# Reading a nanobody interface, substitution by substitution

The starting design was a nanobody seated against a helix and a strand of its target, a GIY-YIG domain-containing protein from Euryarchaeota. Every structure and binding outcome described here was computed, and none was measured.

Target sequence: MRGIYTLILGLEHVIRIRVGSIGEILFPEGYYAYTGSARGPGGFKRISRHVAVMNGDNSTRRWHIDYLLPHATLRDVITTATDMDLECEAAKRIGAYCISVPRFGCTDCRCPSHLHYSSSYTEMLSACRKAHRDLLRDL

Starting nanobody: EVQLVESGGGLVQPGGSLTLSCAASGFTFSIRLMAWYRQAPGKKRELVAFITIGGSTLFMDSVKGRFTISRDNAKNSVYLQMNSLRAEDTAVYYCAAQSGNFAPGSWGQGTLVTVSS

Backbone model:
């Protein structure tokens, strides 16, 4: 079964990172929500790849998120099991409450961003949970 | 210094159960994602399961529904409950803590699980 996932990441200090072709981005301290989809059941293979990038076991820098992950801590994961193509919809819903990092993760779609920021963990977690909870309800 | 001590492995028949434990020290346990990895003979170490700070869990497909993971922040411990064990679960099991970037050499000795008739 396919799924939509959102990783809640923490950055413990401000950092400037060159993110592929986007160029240099200043990432303030705080919390980031990265929204993606997985082609395998439960999203585990895609999420385990992200963990491998975080811990240095995978040095590939293919996606925009690959540049941020080595600097971040994984705080939480929220998943929705679905065969529907709802990645962009989930990202847009999170963007209603959290600041978009423009064009991040948007190679395959036209939504404004797949990466969102808040200085508040509670705000980020609430926004992500609401987005996933409402995702199937509005269909 | 970071220490991760795995225990609870042993010889078990197919269909059996084991509980693995990992005692952690040398870092702030309550703010770290904790994970179990395994390495079968001749294979690369692979992620089995993790548990986040917020308590969310994820499992590799071959163990989903058979394994559970839990943590006790008061005891700086993470646990892997393994049920309905199969021969392919035979491996050395390691726990790990996320620390932004996992450092090379952060692995403990592991605990051997052998599933055999």
């Amino acid at each position: 079964m396919r799924g939509i996932y959102t990783l809640i990441l923490g950055l413990e200090h401000v950092i400037r990172i060159r993110v592929g072709s986007i160029g240099e981005i200043l990432f303030p301290e705080g919390y980031y929500a990265y929204t993606g989809s997985a082609r395998g059941p439960g999203g585990f293979k895609r999420i385990s790849r992200h963990v491998a990038v975080m811990n240095g076991d995978n040095s590939t820098r293919r996606w925009h998120i690959d540049y941020l992950l080595p600097h971040a801590t994984l705080r939480d994961v929220i998943t929705t099991a679905t065969d529907m193509d709802l990645e962009c919809e989930a990202a847009k819903r999170i963007g209603a409450y959290c600041i978009s990092v423009p064009r991040f993760g948007c190679t395959d779609c036209r939504c404004p961003s797949h990466l969102h920021y808040s200085s508040s963990y509670t705000e980020m977690l609430s926004a992500c949970r609401k987005a996933h909870r409402d995702l199937l309800r509005d269909l | 210094e970071v220490q991760l001590v795995e225990s609870g492995g042993g010889l078990v028949q197919p269909g059996g159960s084991l509980t693995l434990s990992c005692a952690a020290s040398g870092f702030t346990f309550s703010i770290r994602l904790m994970a179990w990895y395994r390495q079968a003979p001749g294979k690369k170490r692979e992620l089995v399961a993790f548990i986040t700070i917020g308590g969310s869990t994820l499992f590799m497909d071959s163990v989903k529904g058979r394994f559970t993971i839990s943590r006790d922040n008061a005891k700086n411990s993470v646990y892997l409950q393994m049920n309905s064990l199969r021969a392919e679960d035979t491996a050395v099991y390691y726990c790990a803590a996320q620390s932004g970037n996992f450092a090379p050499g952060s692995w403990g000795q592991g605990t051997l699980v052998t599933v055999s008739s």

Numbering runs sequentially along each chain, not by an antibody scheme. The nanobody's CDR2 lay along the target strand, with I53 against target R75 and both T52 and S56 hydrogen bonding to target D76. Binder F50 covered a hydrophobic patch formed by target I47, V51, L74 and V77, while L33 of CDR1 also met L74.

Binder L47, L58 and M60 gathered around F44 on the target helix, and framework residue Y37 hydrogen bonded to target N55. From CDR3, Q98 and N101 bonded to the target backbone at L74 and P70, respectively.

## CDR3 and the target backbone

Step 1 tried Q98->H, and the prediction was that the target would be held more weakly. Binder Q98 had rested against target T73 and L74 while bonding to the L74 backbone. With histidine, the nanobody could not be placed reliably, so its contacts were unknown. A rigid ring may be a poor replacement for glutamine's flexible reach. The starting design remained the running best.

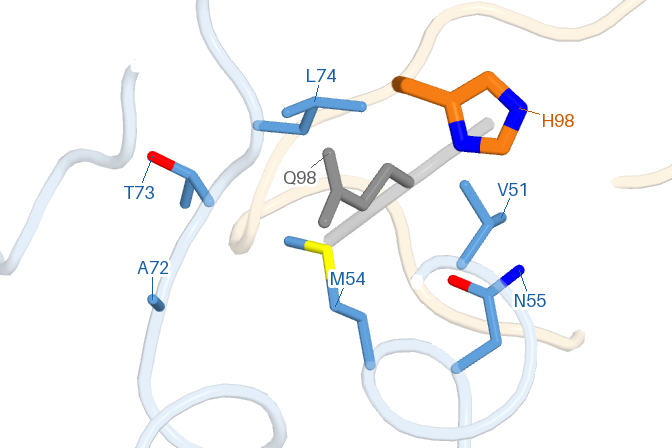
Q98->H, with the old side chain in gray, the new one in orange, and target V51, M54, N55, A72, T73 and L74 in blue. Each close-up shows one of several predicted models, with close polar atoms joined by dashes; the text goes by what most predictions agree on, which may be fewer bonds.

In step 2, the complex bearing F102->G was predicted to be tighter than with the running best. Binder F102 had made no consistent contact, whereas glycine formed a backbone-to-backbone hydrogen bond with target P70. Similar bonds appeared between binder G54 and target R75, and between binder G105 and target N55. Binder Q98 gained a bond to the backbone of target A72 but stopped packing against L74.

Glycine can adopt backbone angles that are difficult for most residues, which plausibly let CDR3 settle against the target. The substitution was carried forward.

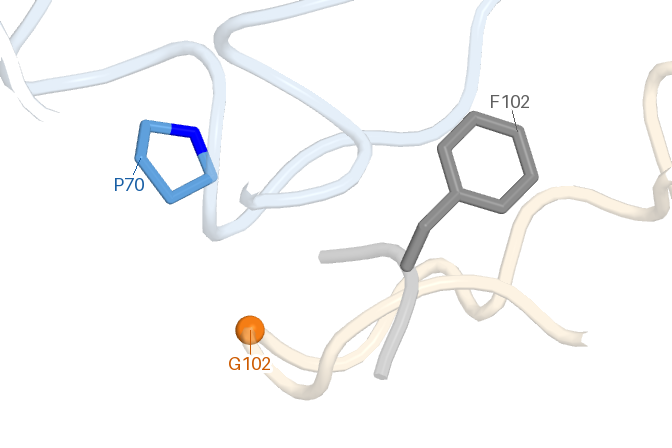
F102->G beside target P70, with the old binder overlaid on the new pose.

## CDR2 between strand and helix

Step 3 paired I53->S with L58->Y, and the result was a large improvement in predicted binding. Binder I53 had leaned on target R75, while the smaller serine only grazed L74 and R75. Binder L58 had packed against target F44 and I47, while tyrosine lay against S48 instead.

Elsewhere, binder I31 picked up target E12 and R75, and binder L47 and M60 lost their packing against target F44. Serine may suit the charged surroundings of R75, and tyrosine offers the helix a broad, partly polar surface, but neither substitution was tested alone. Both entered the running best.

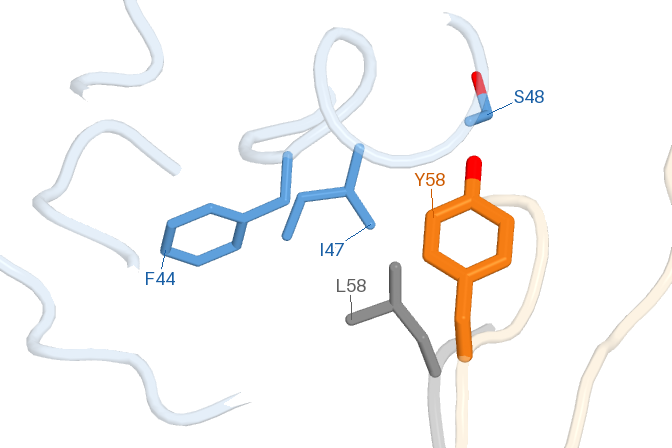
L58->Y with target F44, I47 and S48.

## Along the CDR3 loop

For A97->T, in step 4, predicted binding went up. Both residues merely brushed target N55, so direct contact did not explain the gain. Farther away, binder S53 formed a hydrogen bond to target R75, and a salt bridge between binder R32 and target E12 disappeared. Threonine may have acted indirectly by adjusting how the loops sat. It was kept in the running best.

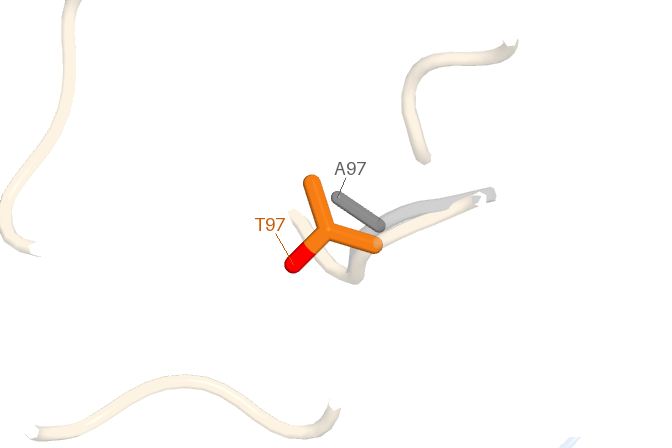
A97->T, with no target residue near enough to be drawn.

With N101->D in step 5, the target was expected to be held about equally tightly. By now binder N101 only skimmed target P70 and H71, and aspartate did the same. A negative charge seemed to matter little at such a loosely engaged position, and the running best kept asparagine.

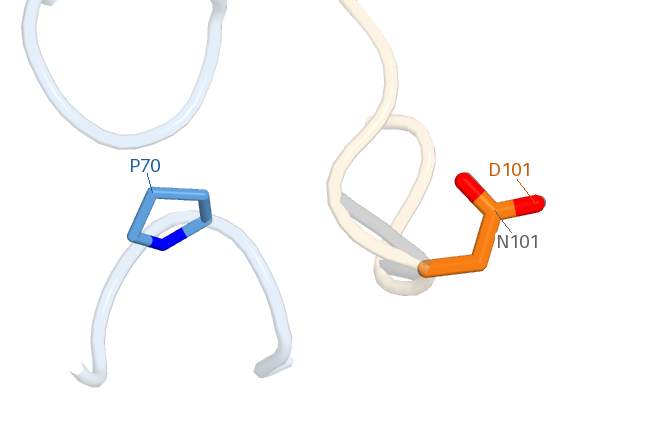
N101->D near target P70.

In step 6, the modelled complex bearing G100->L was far looser than with the running best. Binder G100 had sat lightly beside target P70, H71, A72 and T73. Leucine packed against A72, but the backbone bond to P70 shifted from binder G102 to N101, and binder S56 lost its hydrogen bond to target D76. Making room for a side chain probably displaced the loop at a cost the new packing could not repay. Glycine stayed.

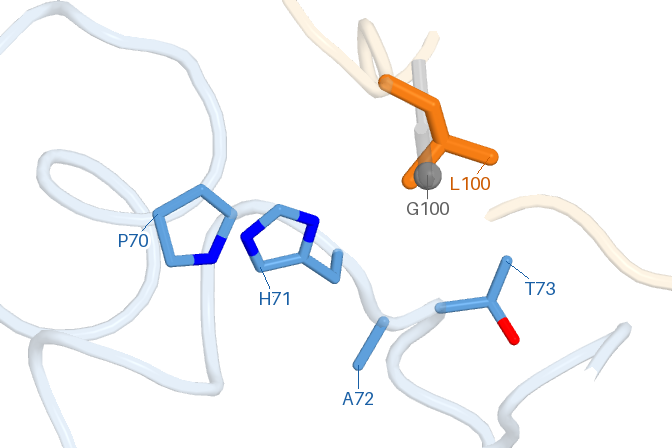
G100->L with target P70, H71, A72 and T73.

When the binder took on G102->L in step 7, the result was a large loss of predicted binding. Glycine's backbone bond to target P70 vanished, and leucine found no lasting contact. The bond from binder G105 to target N55 also went, as did the packing of binder L33 against target V51 and binder S56 against target D76.

Binder R32 regained its salt bridge to target E12 and met T73, but this apparently could not make up for a poorly seated CDR3. The running best was unchanged.

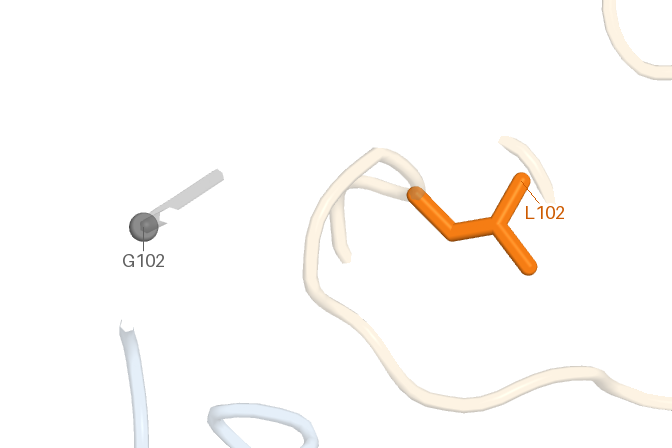
G102->L, with the old binder overlaid on the new pose and no target residue close enough to show.

## The loops at either end of the target strand

For G55->S, in step 8, computed binding stayed about where it was. Binder G55 had made only glancing contact with target D76, and serine had no regular partner. Binder L33 lost its packing against target V51 without an evident penalty. This CDR2 position seemed to tolerate a small side chain without profiting from it, and the substitution was not kept.

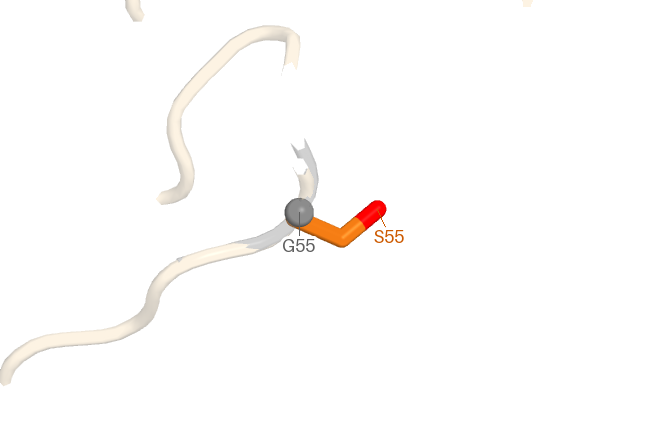
G55->S, with no target residue within drawing distance.

Step 9 tried T52->Y, with which the target was predicted to be held far more weakly. Binder T52 had fitted against target L74, R75 and D76 and hydrogen bonded to the R75 backbone. The tyrosine variant gave no trustworthy pose to inspect. A reasonable inference is that a large ring could not fit where threonine sat so close to the strand. Threonine was retained.

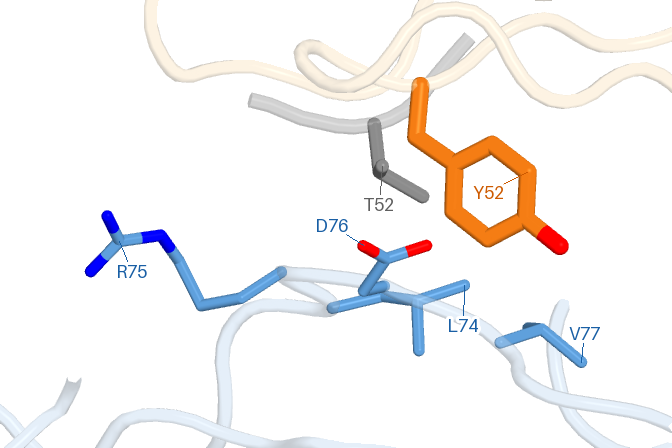
T52->Y with target L74, R75, D76 and V77.

In step 10, the complex bearing G102->I was computed to be far looser than with the running best. Like leucine, isoleucine made no stable contact, and the backbone bonds to target P70 and N55 were lost. The changes at binder R32, L33 and S56 recurred too. Two differently branched side chains giving the same result suggested a problem with backbone shape more than with detailed packing. The substitution was dropped.

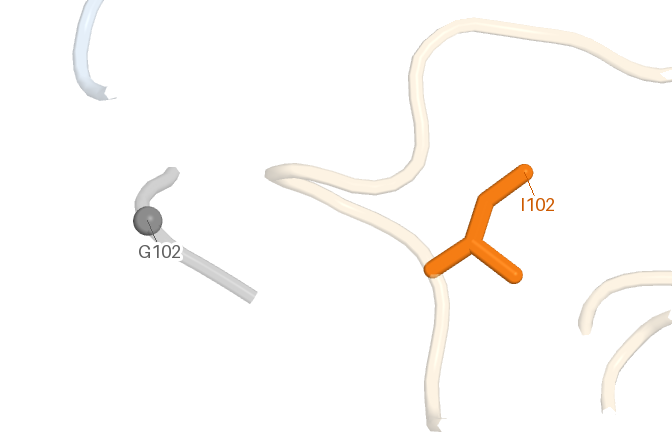
G102->I, with the old binder superimposed on the new pose and no target residue near enough to appear.

Giving the binder S53->Y in step 11 brought a loss of predicted binding. Serine's hydrogen bond to target R75 gave way to tyrosine packing against target R75 and Y121, while binder S56 stopped packing against target D76. The ring reached more of the target, but that seemed to be worth less than a short polar contact and a close fit along the strand. Serine stayed.

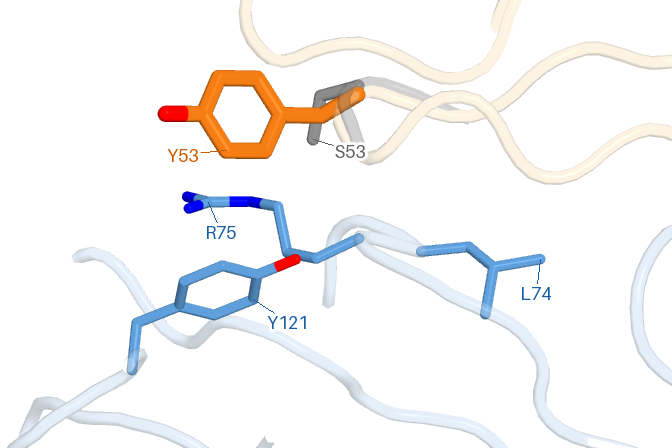
S53->Y with target L74, R75 and Y121.

For G102->N, in step 12, predicted binding went down. Asparagine preserved the backbone bond to target P70 and added packing against H71. However, binder Q98 lost its bond to target A72, and binder L33 and S56 no longer packed against target V51 and D76, respectively.

Asparagine adopts glycine-like backbone angles more readily than leucine or isoleucine, which may explain its milder penalty. The running best still kept glycine.

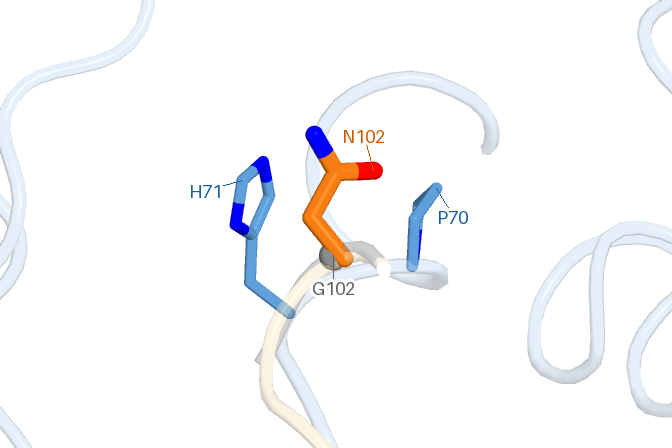
G102->N beside target P70 and H71.

With S53->L in step 13, the target was expected to be held far more weakly. Leucine gave up the hydrogen bond to target R75 and only brushed L74 and R75. Binder S56 again lost its packing against target D76, although the salt bridge from binder R32 to target E12 returned. Unlike tyrosine, leucine offered little packing in exchange for the lost bond, perhaps accounting for the larger drop. It was not adopted.

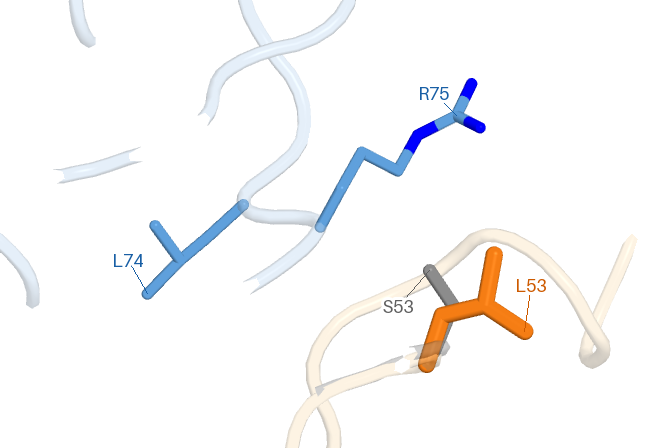
S53->L beside target L74 and R75.

In step 14, the complex bearing both T52->N and P104->K was predicted to be far looser than with the running best. The nanobody sat in a different pose. Binder N52 bonded to the backbone of target V77, replacing threonine's packing along the strand and its bond to R75. Binder P104 had lightly touched target N55, whereas lysine found no steady partner.

Either the altered strand contact or the loss of proline's rigidity in CDR3 could have been responsible. Neither substitution was carried forward.

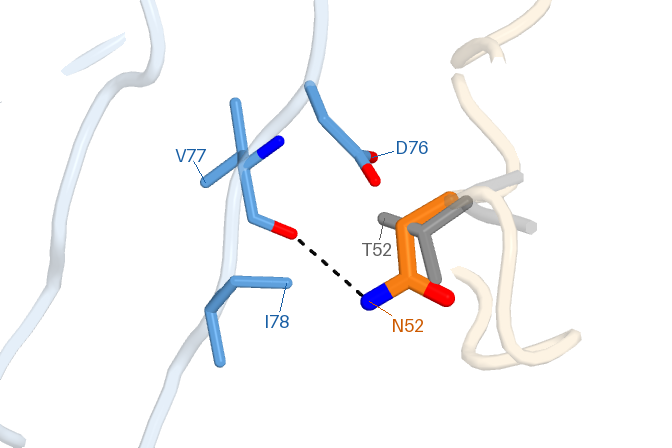
T52->N with target D76, V77 and I78, the old binder overlaid on the new pose.

When the binder took on G100->S in step 15, the result was a large loss of computed binding. Glycine's light contacts with target P70 through T73 were replaced by a faint one with target E12. Binder G105 lost its backbone bond to target N55, and binder L33 and S56 lost their packing against target V51 and D76. Since small, polar serine fared badly, as leucine had, the loop probably depended on glycine's flexibility or minimal size. The running best stood.

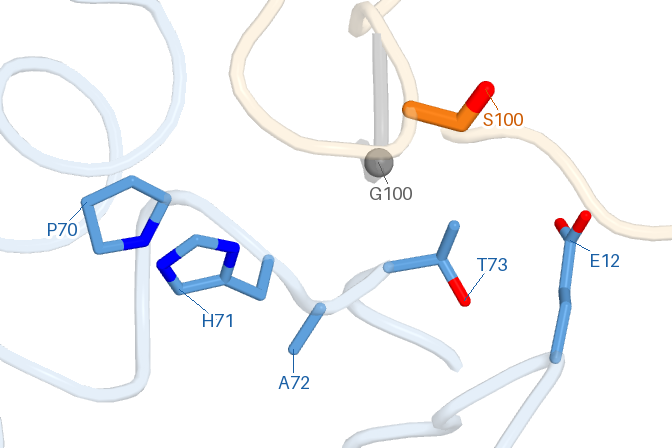
G100->S with target E12, P70, H71, A72 and T73.

## CDR1 and the hydrophobic patch

For I31->M together with L33->F, in step 16, predicted binding went down. Binder I31 had touched target E12 and R75, while methionine kept only R75. Phenylalanine retained leucine's contacts with target V51 and L74 and reached M54 as well, but binder S56 lost its packing against target D76. The lost E12 contact or the ring's extra bulk might have been the cause, and the pairing left that open. Both substitutions were set aside.

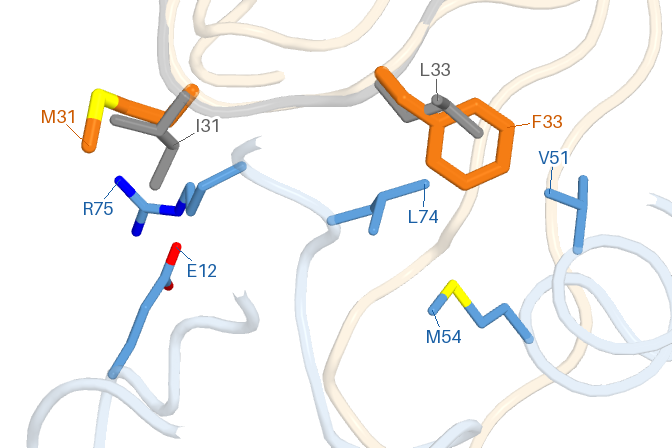
I31->M and L33->F with target E12, V51, M54, L74 and R75.

## The whole interface

The best design overall was the one reached in step 4, carrying I53->S, L58->Y, A97->T and F102->G. It was predicted to bind far better than the start, and its interface was modelled with confidence.

Final nanobody: EVQLVESGGGLVQPGGSLTLSCAASGFTFSIRLMAWYRQAPGKKRELVAFITSGGSTYFMDSVKGRFTISRDNAKNSVYLQMNSLRAEDTAVYYCATQSGNGAPGSWGQGTLVTVSS

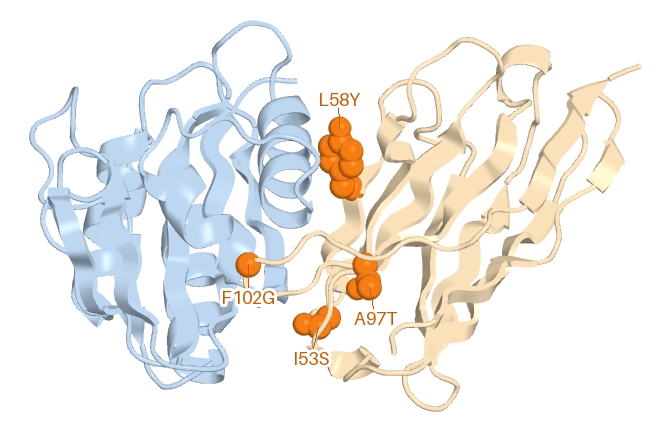
The final complex, with the target in pale blue, the binder in pale orange, and side chains that differ from the start as orange spheres.

## What this target wants from a binder

Along the target strand from L74 to V77, the predictions favored small, polar CDR2 residues. Binder T52, G54 and S56 bonded to the target backbone, while S53 and S56 bonded to target R75 and D76, respectively. Tyrosine at binder position 52, and tyrosine or leucine at 53, were disfavored.

In CDR3, they favored glutamine at 98, reaching the backbone of target A72 and L74, and threonine over alanine at 97. Glycine was preferred at both 100 and 102, probably because it let the loop's own backbone bond to target P70 and N55. Every alternative tried at those two positions was predicted to bind less well. Binder positions 55 and 101 each tolerated the one modest change tested.

Hydrophobic side chains had their place over the patch around target V51 and L74, covered by binder L33 and F50. Around it, binder I31 met target E12 and R75, Y58 met target S48, and Y37 bonded to target N55, though none of these binder positions was varied alone. Above all, the predictions favored preserving the close fit of CDR2 and CDR3 over adding bulk at positions 52, 53, 100 or 102, even when that bulk made a new contact.